# Nanobody variants against a Peptidase A2 domain-containing protein

The target was a Peptidase A2 domain-containing protein from Eubacteriales.

Target sequence: MAKIAMHGQGSMKETTGWFIEEMLDTGASVELLESTERTLGGVSFAVLVFEKYFMRASNRASLTVLFTSNGEDLFVDIIGAGGGQGVFFKLSWGSKEDFVYSARKVLEKRDFRELA

Starting nanobody: QVQLVESGGGLVQPGGSLRLSCAASGFTFGDKRMTWVRQAPGKGPEWIATIWKNGNLRYDDSTKGRFTISRDNAKNTLYLQMTSLKPEDTALYYCAKYEYGWVGSTVQPFLYRGPGTQVTVSS

Co-folded model of the target and the binder:
């Protein structure tokens, strides 16, 4: 299972709207399956679920992205699941890792950084 | 502000060809997926094709093989090359940019489009 956590700044709804468009603009095989937002006690949460078809691997992976905000700070947990190895049967990096990496690259455009 | 302006439509005989253009401004064109849509009188909008920044393409089955979507990112221009035109291709053609926004607790797509360019296929 591939997972990273990142931290950055910005409003919850503006950042998630932008993130969705960036992810959908990465390629024809990315779809937004679900979205939800909730605010509780001054803390906001947004969950996005994407799916991507990997043509070279002939499989699908899902991506679940959780945004958590207490105001201007945004914490992002990115979880990839499913998929398999590439066409050449390499075991070091599969479809779910590639999907997680693509989301990291999008967030890095707005100076999000991976948490240690 | 987002602006999309289509051109290149007109009257053409069945079997003919046209090339539609869409001039885009007000956003970073090269980073966005772009779409052609058409609407015939009395019908709902019909998706034709989408092109992504990496060159990936998707076409509706009814026009696949006859219509080609392309883009020139240096000119901020989207194209639709139409060949083997049929009377049923008569419609207002417009380019579009989808964006998602929150409506309550869920996101919904919103369509930004130009005024369109009329294509009429008639003998």
């Amino acid at each position: 299972m591939a997972k990273i956590a990142m931290h950055g700044q910005g409003s919850m709804k503006e950042t998630t709207g932008w993130f969705i468009e960036e992810m959908l603009d990465t390629g024809a095989s990315v779809e937004l399956l679900e979205s939800t937002e909730r605010t509780l006690g001054g803390v906001s949460f947004a969950v996005l679920v994407f799916e991507k078809y990997f043509m070279r691997a002939s499989n699908r992976a899902s991506l679940t992205v959780l945004f958590t905000s207490n105001g201007e700070d945004l914490f992002v947990d990115i979880i990839g699941a499913g998929g398999g190895q590439g066409v050449f049967f390499k075991l070091s990096w599969g479809s779910k890792e590639d999907f997680v990496y693509s989301a990291r690259k999008v967030l890095e455009k707005r100076d999000f950084r991976e948490l240690a | 502000q987002v602006q999309l302006v289509e051109s290149g439509g007109g009257l053409v005989q069945p079997g003919g060809s046209l090339r539609l253009s869409c001039a885009a401004s007000g956003f970073t064109f090269g980073d966005k997926r772009m779409t052609w849509v058409r609407q015939a009188p009395g019908k709902g909008p019909e998706w034709i094709a989408t092109i992504w920044k990496n060159g990936n393409l998707r076409y509706d089955d009814s026009t696949k093989g006859r219509f080609t979507i392309s883009r020139d990112n240096a000119k901020n221009t989207l194209y639709l090359q139409m060949t083997s035109l049929k009377p049923e291709d008569t419609a207002l053609y417009y380019c579009a940019k989808y964006e998602y926004g929150w409506v309550g607790s869920t996101v919904q797509p919103f369509l930004y489009r130009g005024p369109g360019t009329q294509v009429t296929v008639s003998s």

All structures and binding outcomes here were predicted, not measured.

## The CDR1 edge and the CDR3 tryptophan

The predicted effect of p.Asp31Glu + p.Phe110Ala on binding, judged against the starting design, was an improvement. Residue 31 in CDR1 only grazed target Asp25 in either form, and residue 110 in CDR3 had no lasting contact, so neither explained the gain directly. Nearby, the salt bridge to target Glu21 passed from binder Arg33 to Lys32, and binder Asn56 settled against target Ala28. This variant became the working design.

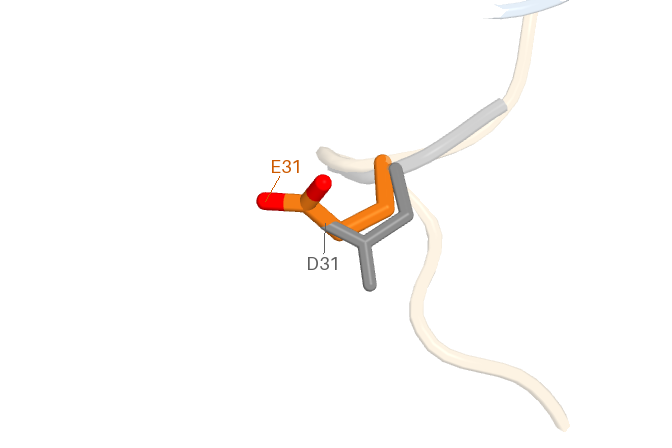
The p.Asp31Glu site, with the old side chain gray and the new one orange; target residues, blue in close-ups, are too distant to appear here. Throughout, dashed lines are the polar contacts of just the one model drawn; the text counts only contacts that most of the models share.

Per the model, p.Arg58Asn + p.Trp102Tyr probably impaired recognition of the target severely. In CDR2, Arg58 had rested on target Ala28. In CDR3, Trp102 had lain between the target's helix (Lys13, Thr16) and strands (Ser35, Thr36, Glu37, Ala46, Leu48), hydrogen bonding to Thr16. Tyrosine may fill that space poorly, but the variant could not be placed reliably and either substitution might have been responsible. Both were dropped.

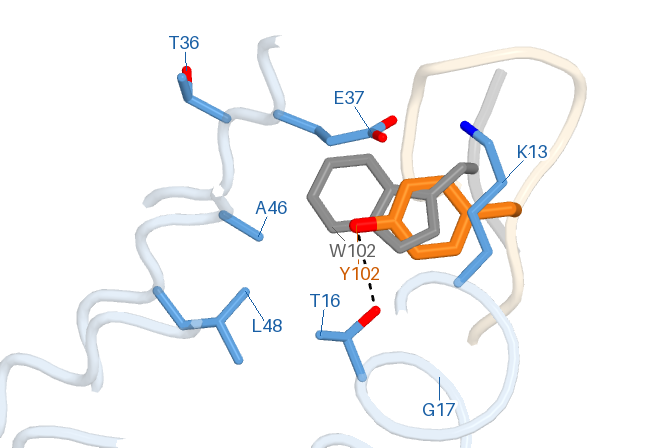
The p.Trp102Tyr site among target residues including Lys13, Thr16, Glu37 and Leu48.

## CDR2 and the target loop

Predicted binding after p.Trp52Tyr + p.Thr106Gln was worse than that of the working design, which was retained. In CDR2, Trp52 had hydrogen bonded to the backbone of target Leu24 and Gly27, where the helix runs into a loop. Tyrosine still lay against target Gly27 and Ala28 but lost those bonds and the contact with Asp25. Residue 106 in CDR3 merely brushed target Ser35 either way, making the missing indole the likelier cause.

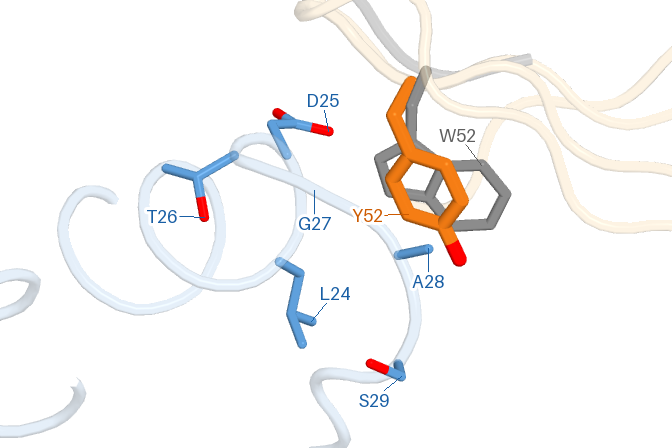
The p.Trp52Tyr site beside target Leu24 through Ser29.

The modelled effect of p.Asn54Asp + p.Thr106Val on binding was about neutral. Asp54 in CDR2 gave up the asparagine's faint contact with target Thr26 and Gly27, while Val106 stayed at the fringe of target Ser35. Binder Asn56 also left target Ala28. These contacts apparently contributed little in this setting, and neither substitution was kept.

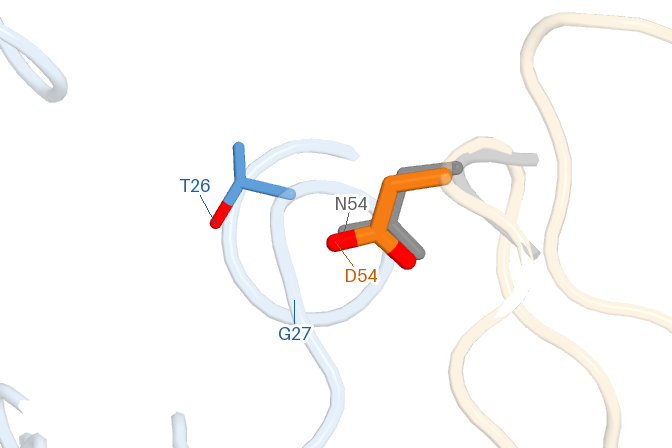
The p.Asn54Asp site with target Thr26 and Gly27.

## The acidic helix and neighbouring strands

According to the model, p.Lys32His probably left recognition intact. In CDR1, Lys32 had formed salt bridges with Glu21 and Asp25 on the target helix, whereas histidine offered a hydrogen bond to Asp25. New backbone hydrogen bonds, from binder Lys53 to target Asp25 and binder Asn54 to target Thr26, may have offset the lost charge pairing. The working design kept lysine.

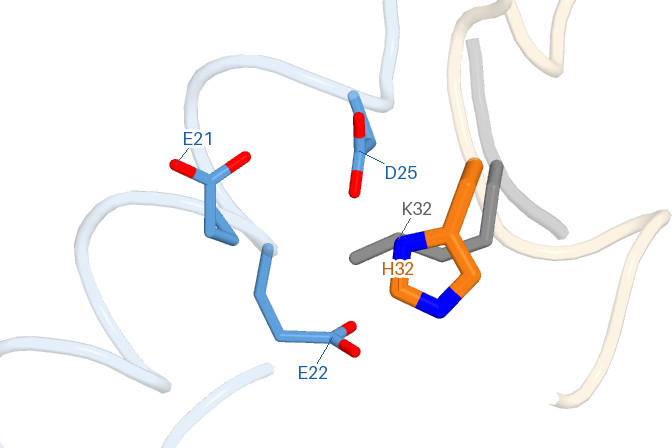
The p.Lys32His site with target Glu21, Glu22 and Asp25.

Computed binding after p.Trp102Gly was far worse than that of the working design. Glycine removed the whole side chain that had reached from target Lys13 and Thr16 across to Ala46 and Leu48, and no dependable binding geometry emerged. As a lone substitution, it pointed to Trp102 as an anchor, although glycine's flexibility may also have loosened CDR3. Tryptophan stayed.

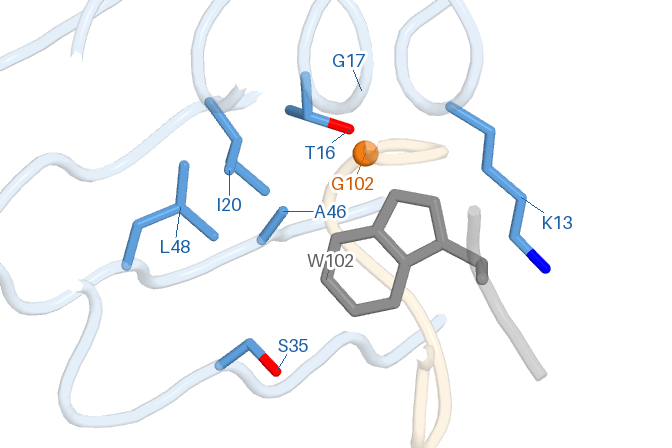
The p.Trp102Gly variant laid onto the earlier design's pose, with target residues including Lys13, Thr16, Ala46 and Leu48.

The expected effect of p.Arg58Asn + p.Ser105Arg on binding was a large reduction. Ser105 in CDR3 had made a backbone-to-backbone hydrogen bond with target Glu37, a close approach that a bulky arginine might disturb. However, the model could not settle on a complex, just as in the earlier variant carrying p.Arg58Asn, so losing Arg58 beside target Ala28 was also a plausible cause. The pair was discarded.

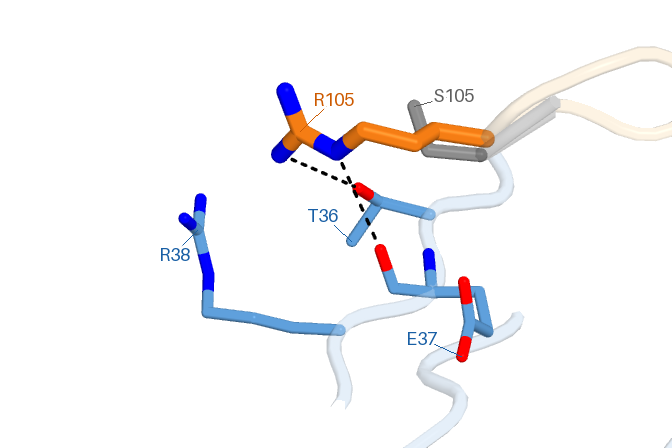
The p.Ser105Arg site alongside target Thr36, Glu37 and Arg38.

Per the model, p.Lys32Arg + p.Asn56Glu probably enhanced recognition. Arg32 kept the salt bridges to target Glu21 and Asp25 and added Glu22, as suits a broad guanidinium group facing clustered carboxylates. Glu56 in CDR2 stayed against target Ala28 and gained a hydrogen bond to its backbone. Binder Glu31 now paired with target Lys109, though it also approached the like-charged Glu22, and binder Tyr100 lost a backbone hydrogen bond to target Glu21. Both substitutions entered the working design, their separate contributions unknown.

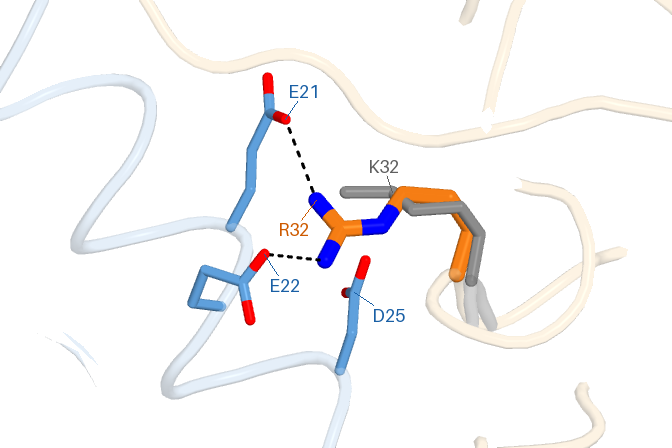
The p.Lys32Arg site with target Glu21, Glu22 and Asp25.

## The hydrophobic patch around target Ile20

Predicted binding after p.Glu56Tyr + p.Val107Asn was far below that of the working design. Val107 in CDR3 had nestled against target Ile20, Leu32 and Ser35, its backbone hydrogen bonded to Ser35. A polar amide presumably suits that largely greasy surface poorly, while replacing Glu56 put the bond to target Ala28 at risk. With no trustworthy pose, neither idea could be checked, and the variant was set aside.

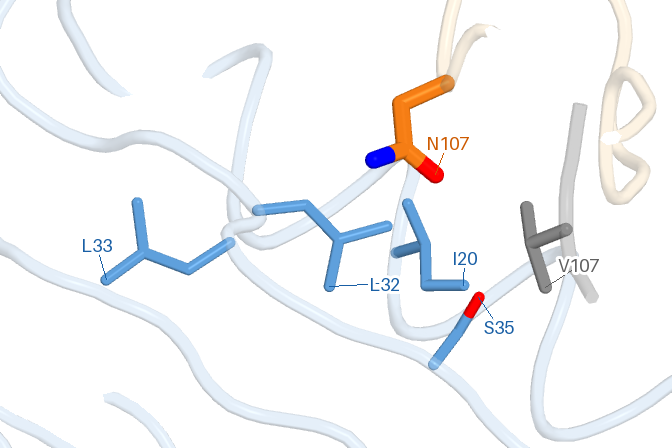
The p.Val107Asn variant laid onto the earlier design's pose, with target Ile20, Leu32, Leu33 and Ser35.

The computed effect of p.Arg33Asn + p.Tyr100Phe on binding was a steep reduction. In CDR1, Asn33 replaced the salt bridge to target Asp25 with a neutral hydrogen bond. In CDR3, Phe100 preserved tyrosine's contacts with target Ile20, Glu21 and Leu24. Binder Lys53 also lost its backbone bond to target Asp25. The contacts implicated the missing charge more than the missing hydroxyl, and neither substitution was retained.

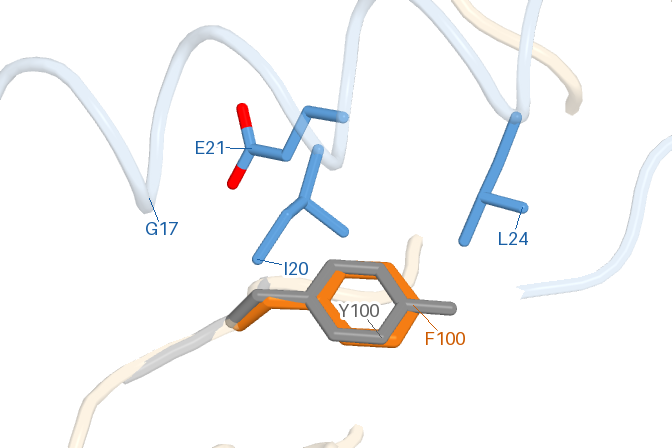
The p.Tyr100Phe site with target Gly17, Ile20, Glu21 and Leu24.

In the model, p.Asn54His + p.Val107Lys probably impaired recognition. Asn54, which by now lay against target Thr26 and shared a backbone hydrogen bond with it, gave way to a histidine without stable contact. Lys107 likewise lost valine's hold on target Ile20, Leu32 and Ser35, consistent with a charged group avoiding a hydrophobic patch. Either loss could have mattered, and the working design stood.

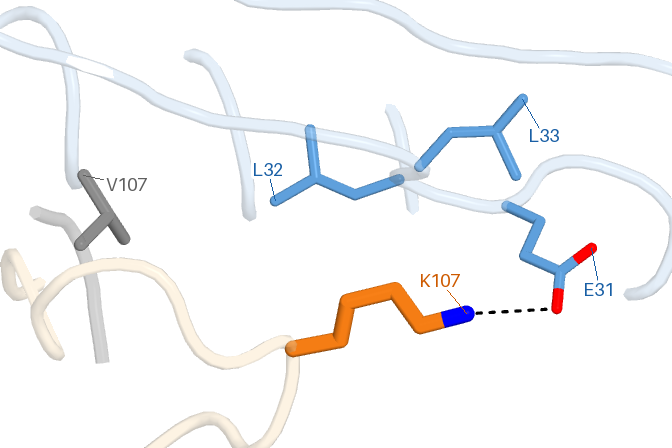
The p.Val107Lys site, with the old binder laid onto the new pose, near target Glu31, Leu32 and Leu33.

## Around target Glu21

Predicted binding after p.Glu99Phe was better than that of the working design. Neither side chain at this CDR3 position did more than skim target Glu21, but binder Lys97 gained a salt bridge to it. The benefit therefore seemed to come from removing a negative charge near an acidic surface, perhaps freeing Lys97, more than from aromatic contact. Phe99 was carried forward.

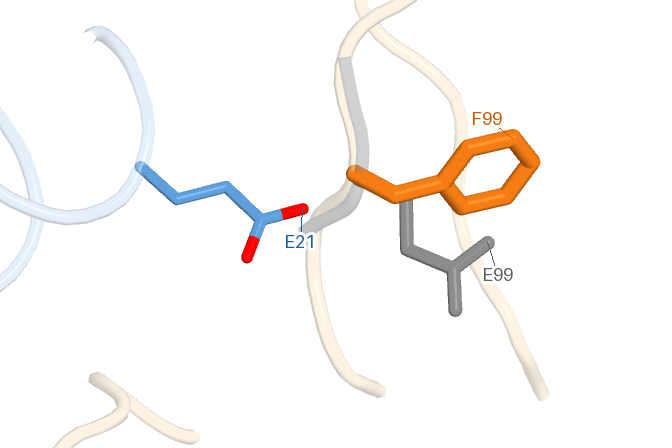
The p.Glu99Phe site next to target Glu21.

The modelled effect of p.Arg32Tyr + p.Thr106Leu on binding was a reduction. Tyr32 covered target Glu21, Glu22 and Asp25 and hydrogen bonded to Glu22, but could not reproduce arginine's salt bridges. Leu106 remained peripheral, although neighbouring Val107 slipped off target Leu32. Lost charge pairing was plausible as a cause, but histidine had matched lysine earlier, so charge alone did not explain position 32. The pair was not kept.

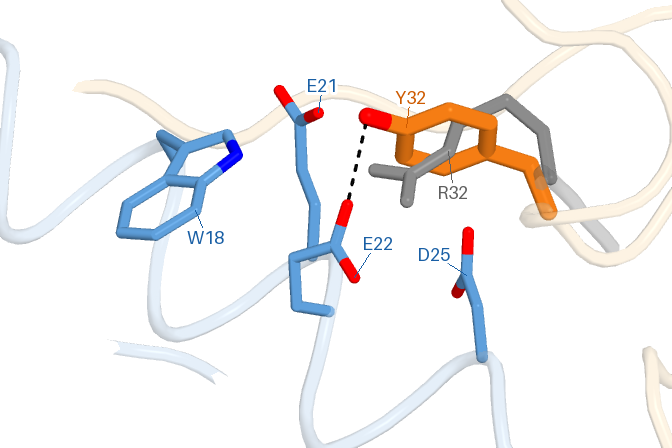
The p.Arg32Tyr site with target Trp18, Glu21, Glu22 and Asp25.

## The loop and the helix flank

Per the model, p.Trp52Ile probably impaired recognition sharply. Isoleucine still touched target Asp25, Gly27 and Ala28, but lost Thr26 and the hydrogen bonds to the Leu24 and Gly27 backbone. The bridge between binder Glu31 and target Lys109 also disappeared. Together with the tyrosine variant, this suggested that the site favors the indole's particular shape and hydrogen bonding geometry. Trp52 remained.

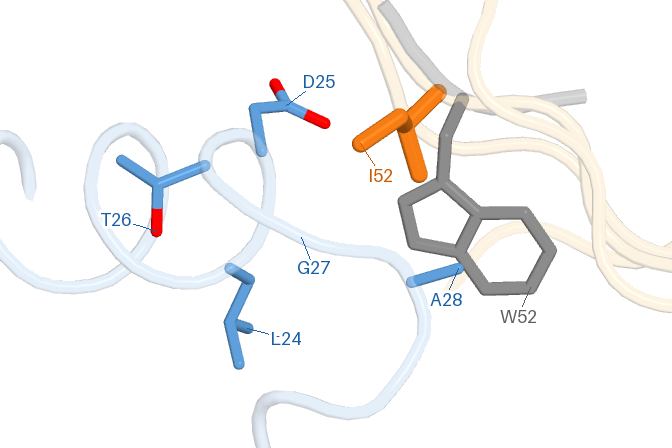
The p.Trp52Ile site beside target Leu24 through Ala28.

Computed binding after p.Arg32Lys + p.Val107His was much worse than that of the working design. Lys32 bridged to target Glu22 and Asp25 but no longer Glu21. His107 kept target Ile20 and Ser35 and hydrogen bonded to Thr16, yet lost Leu32. The new polar contact apparently could not compensate for poorer hydrophobic fit, reduced charge pairing or both, and the variant was dropped.

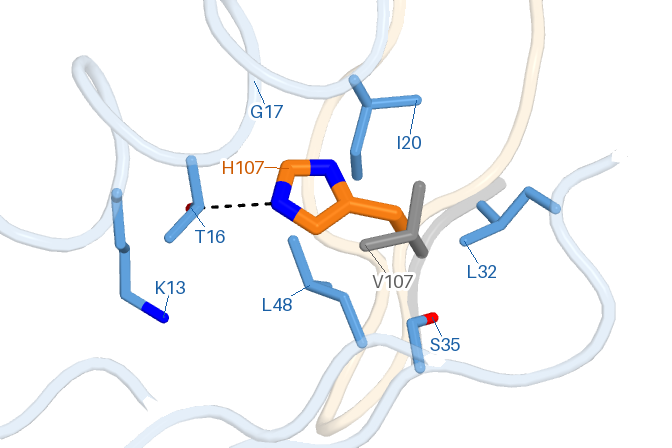
The p.Val107His site among target residues including Thr16, Ile20, Leu32 and Ser35.

The predicted effect of p.Lys53Asn + p.Tyr100Val on binding was a large reduction. Asn53 in CDR2 removed a positive charge near target Lys109 and kept the backbone bond to target Asp25, but lost contact with Thr26. The smaller Val100 touched target Gly17, Ile20 and Glu21 without reaching Leu24. Salt bridges from binder Glu31 to target Lys109 and binder Arg32 to target Glu21 also broke, suggesting a wider disturbance that could not be assigned to either substitution. Neither was adopted.

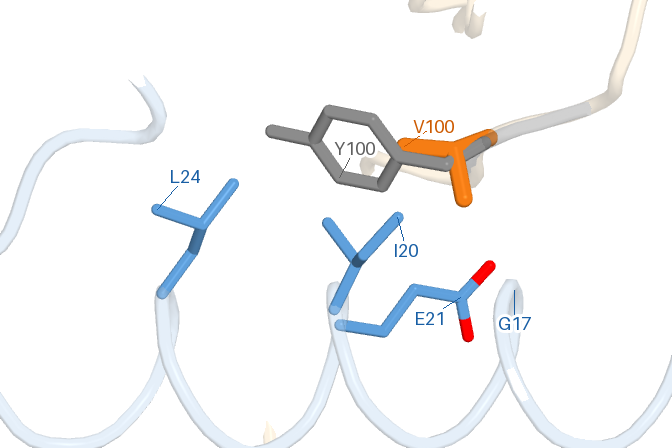
The p.Tyr100Val site with target Gly17, Ile20, Glu21 and Leu24.

## The whole interface

The best design combined p.Asp31Glu + p.Lys32Arg + p.Asn56Glu + p.Glu99Phe + p.Phe110Ala. Its predicted binding was far better than that of the starting nanobody, and its interface was modelled with confidence.

Final sequence: QVQLVESGGGLVQPGGSLRLSCAASGFTFGERRMTWVRQAPGKGPEWIATIWKNGELRYDDSTKGRFTISRDNAKNTLYLQMTSLKPEDTALYYCAKYFYGWVGSTVQPALYRGPGTQVTVSS

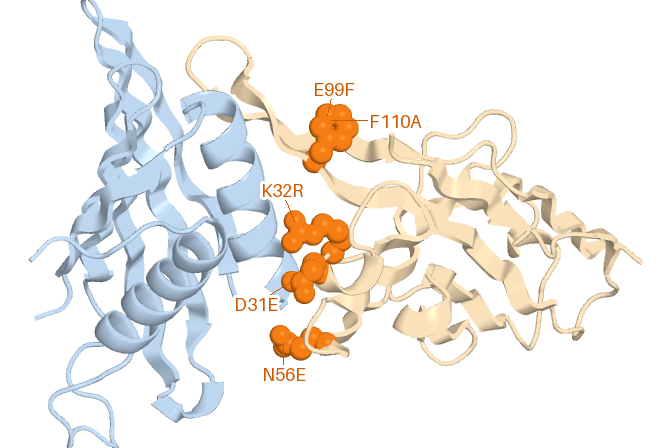
The final complex, with the target pale blue, the binder pale orange and side chains that differ from the start as orange spheres.

The predictions favored tryptophan at binder position 102, between the target's helix and strands, and at 52, against the backbone where the helix ends. Single substitutions supported both. Paired substitutions suggested, less firmly, a compact hydrophobic residue at 107 and an aromatic ring at 100, together covering target Ile20, Leu24 and Leu32.

Opposite target Glu21, Glu22 and Asp25, the predictions favored a positive binder surface built from Arg32, Arg33 and Lys97, with phenylalanine preferred to glutamate at 99. Binder Lys53, Asn54, Glu56 and Ser105 added hydrogen bonds to the target backbone, while position 106 stayed marginal. The changes to avoid, on these predictions, were replacing either tryptophan, putting polar or charged side chains at 107, shrinking residue 100, and swapping Arg33 or Arg58 for asparagine.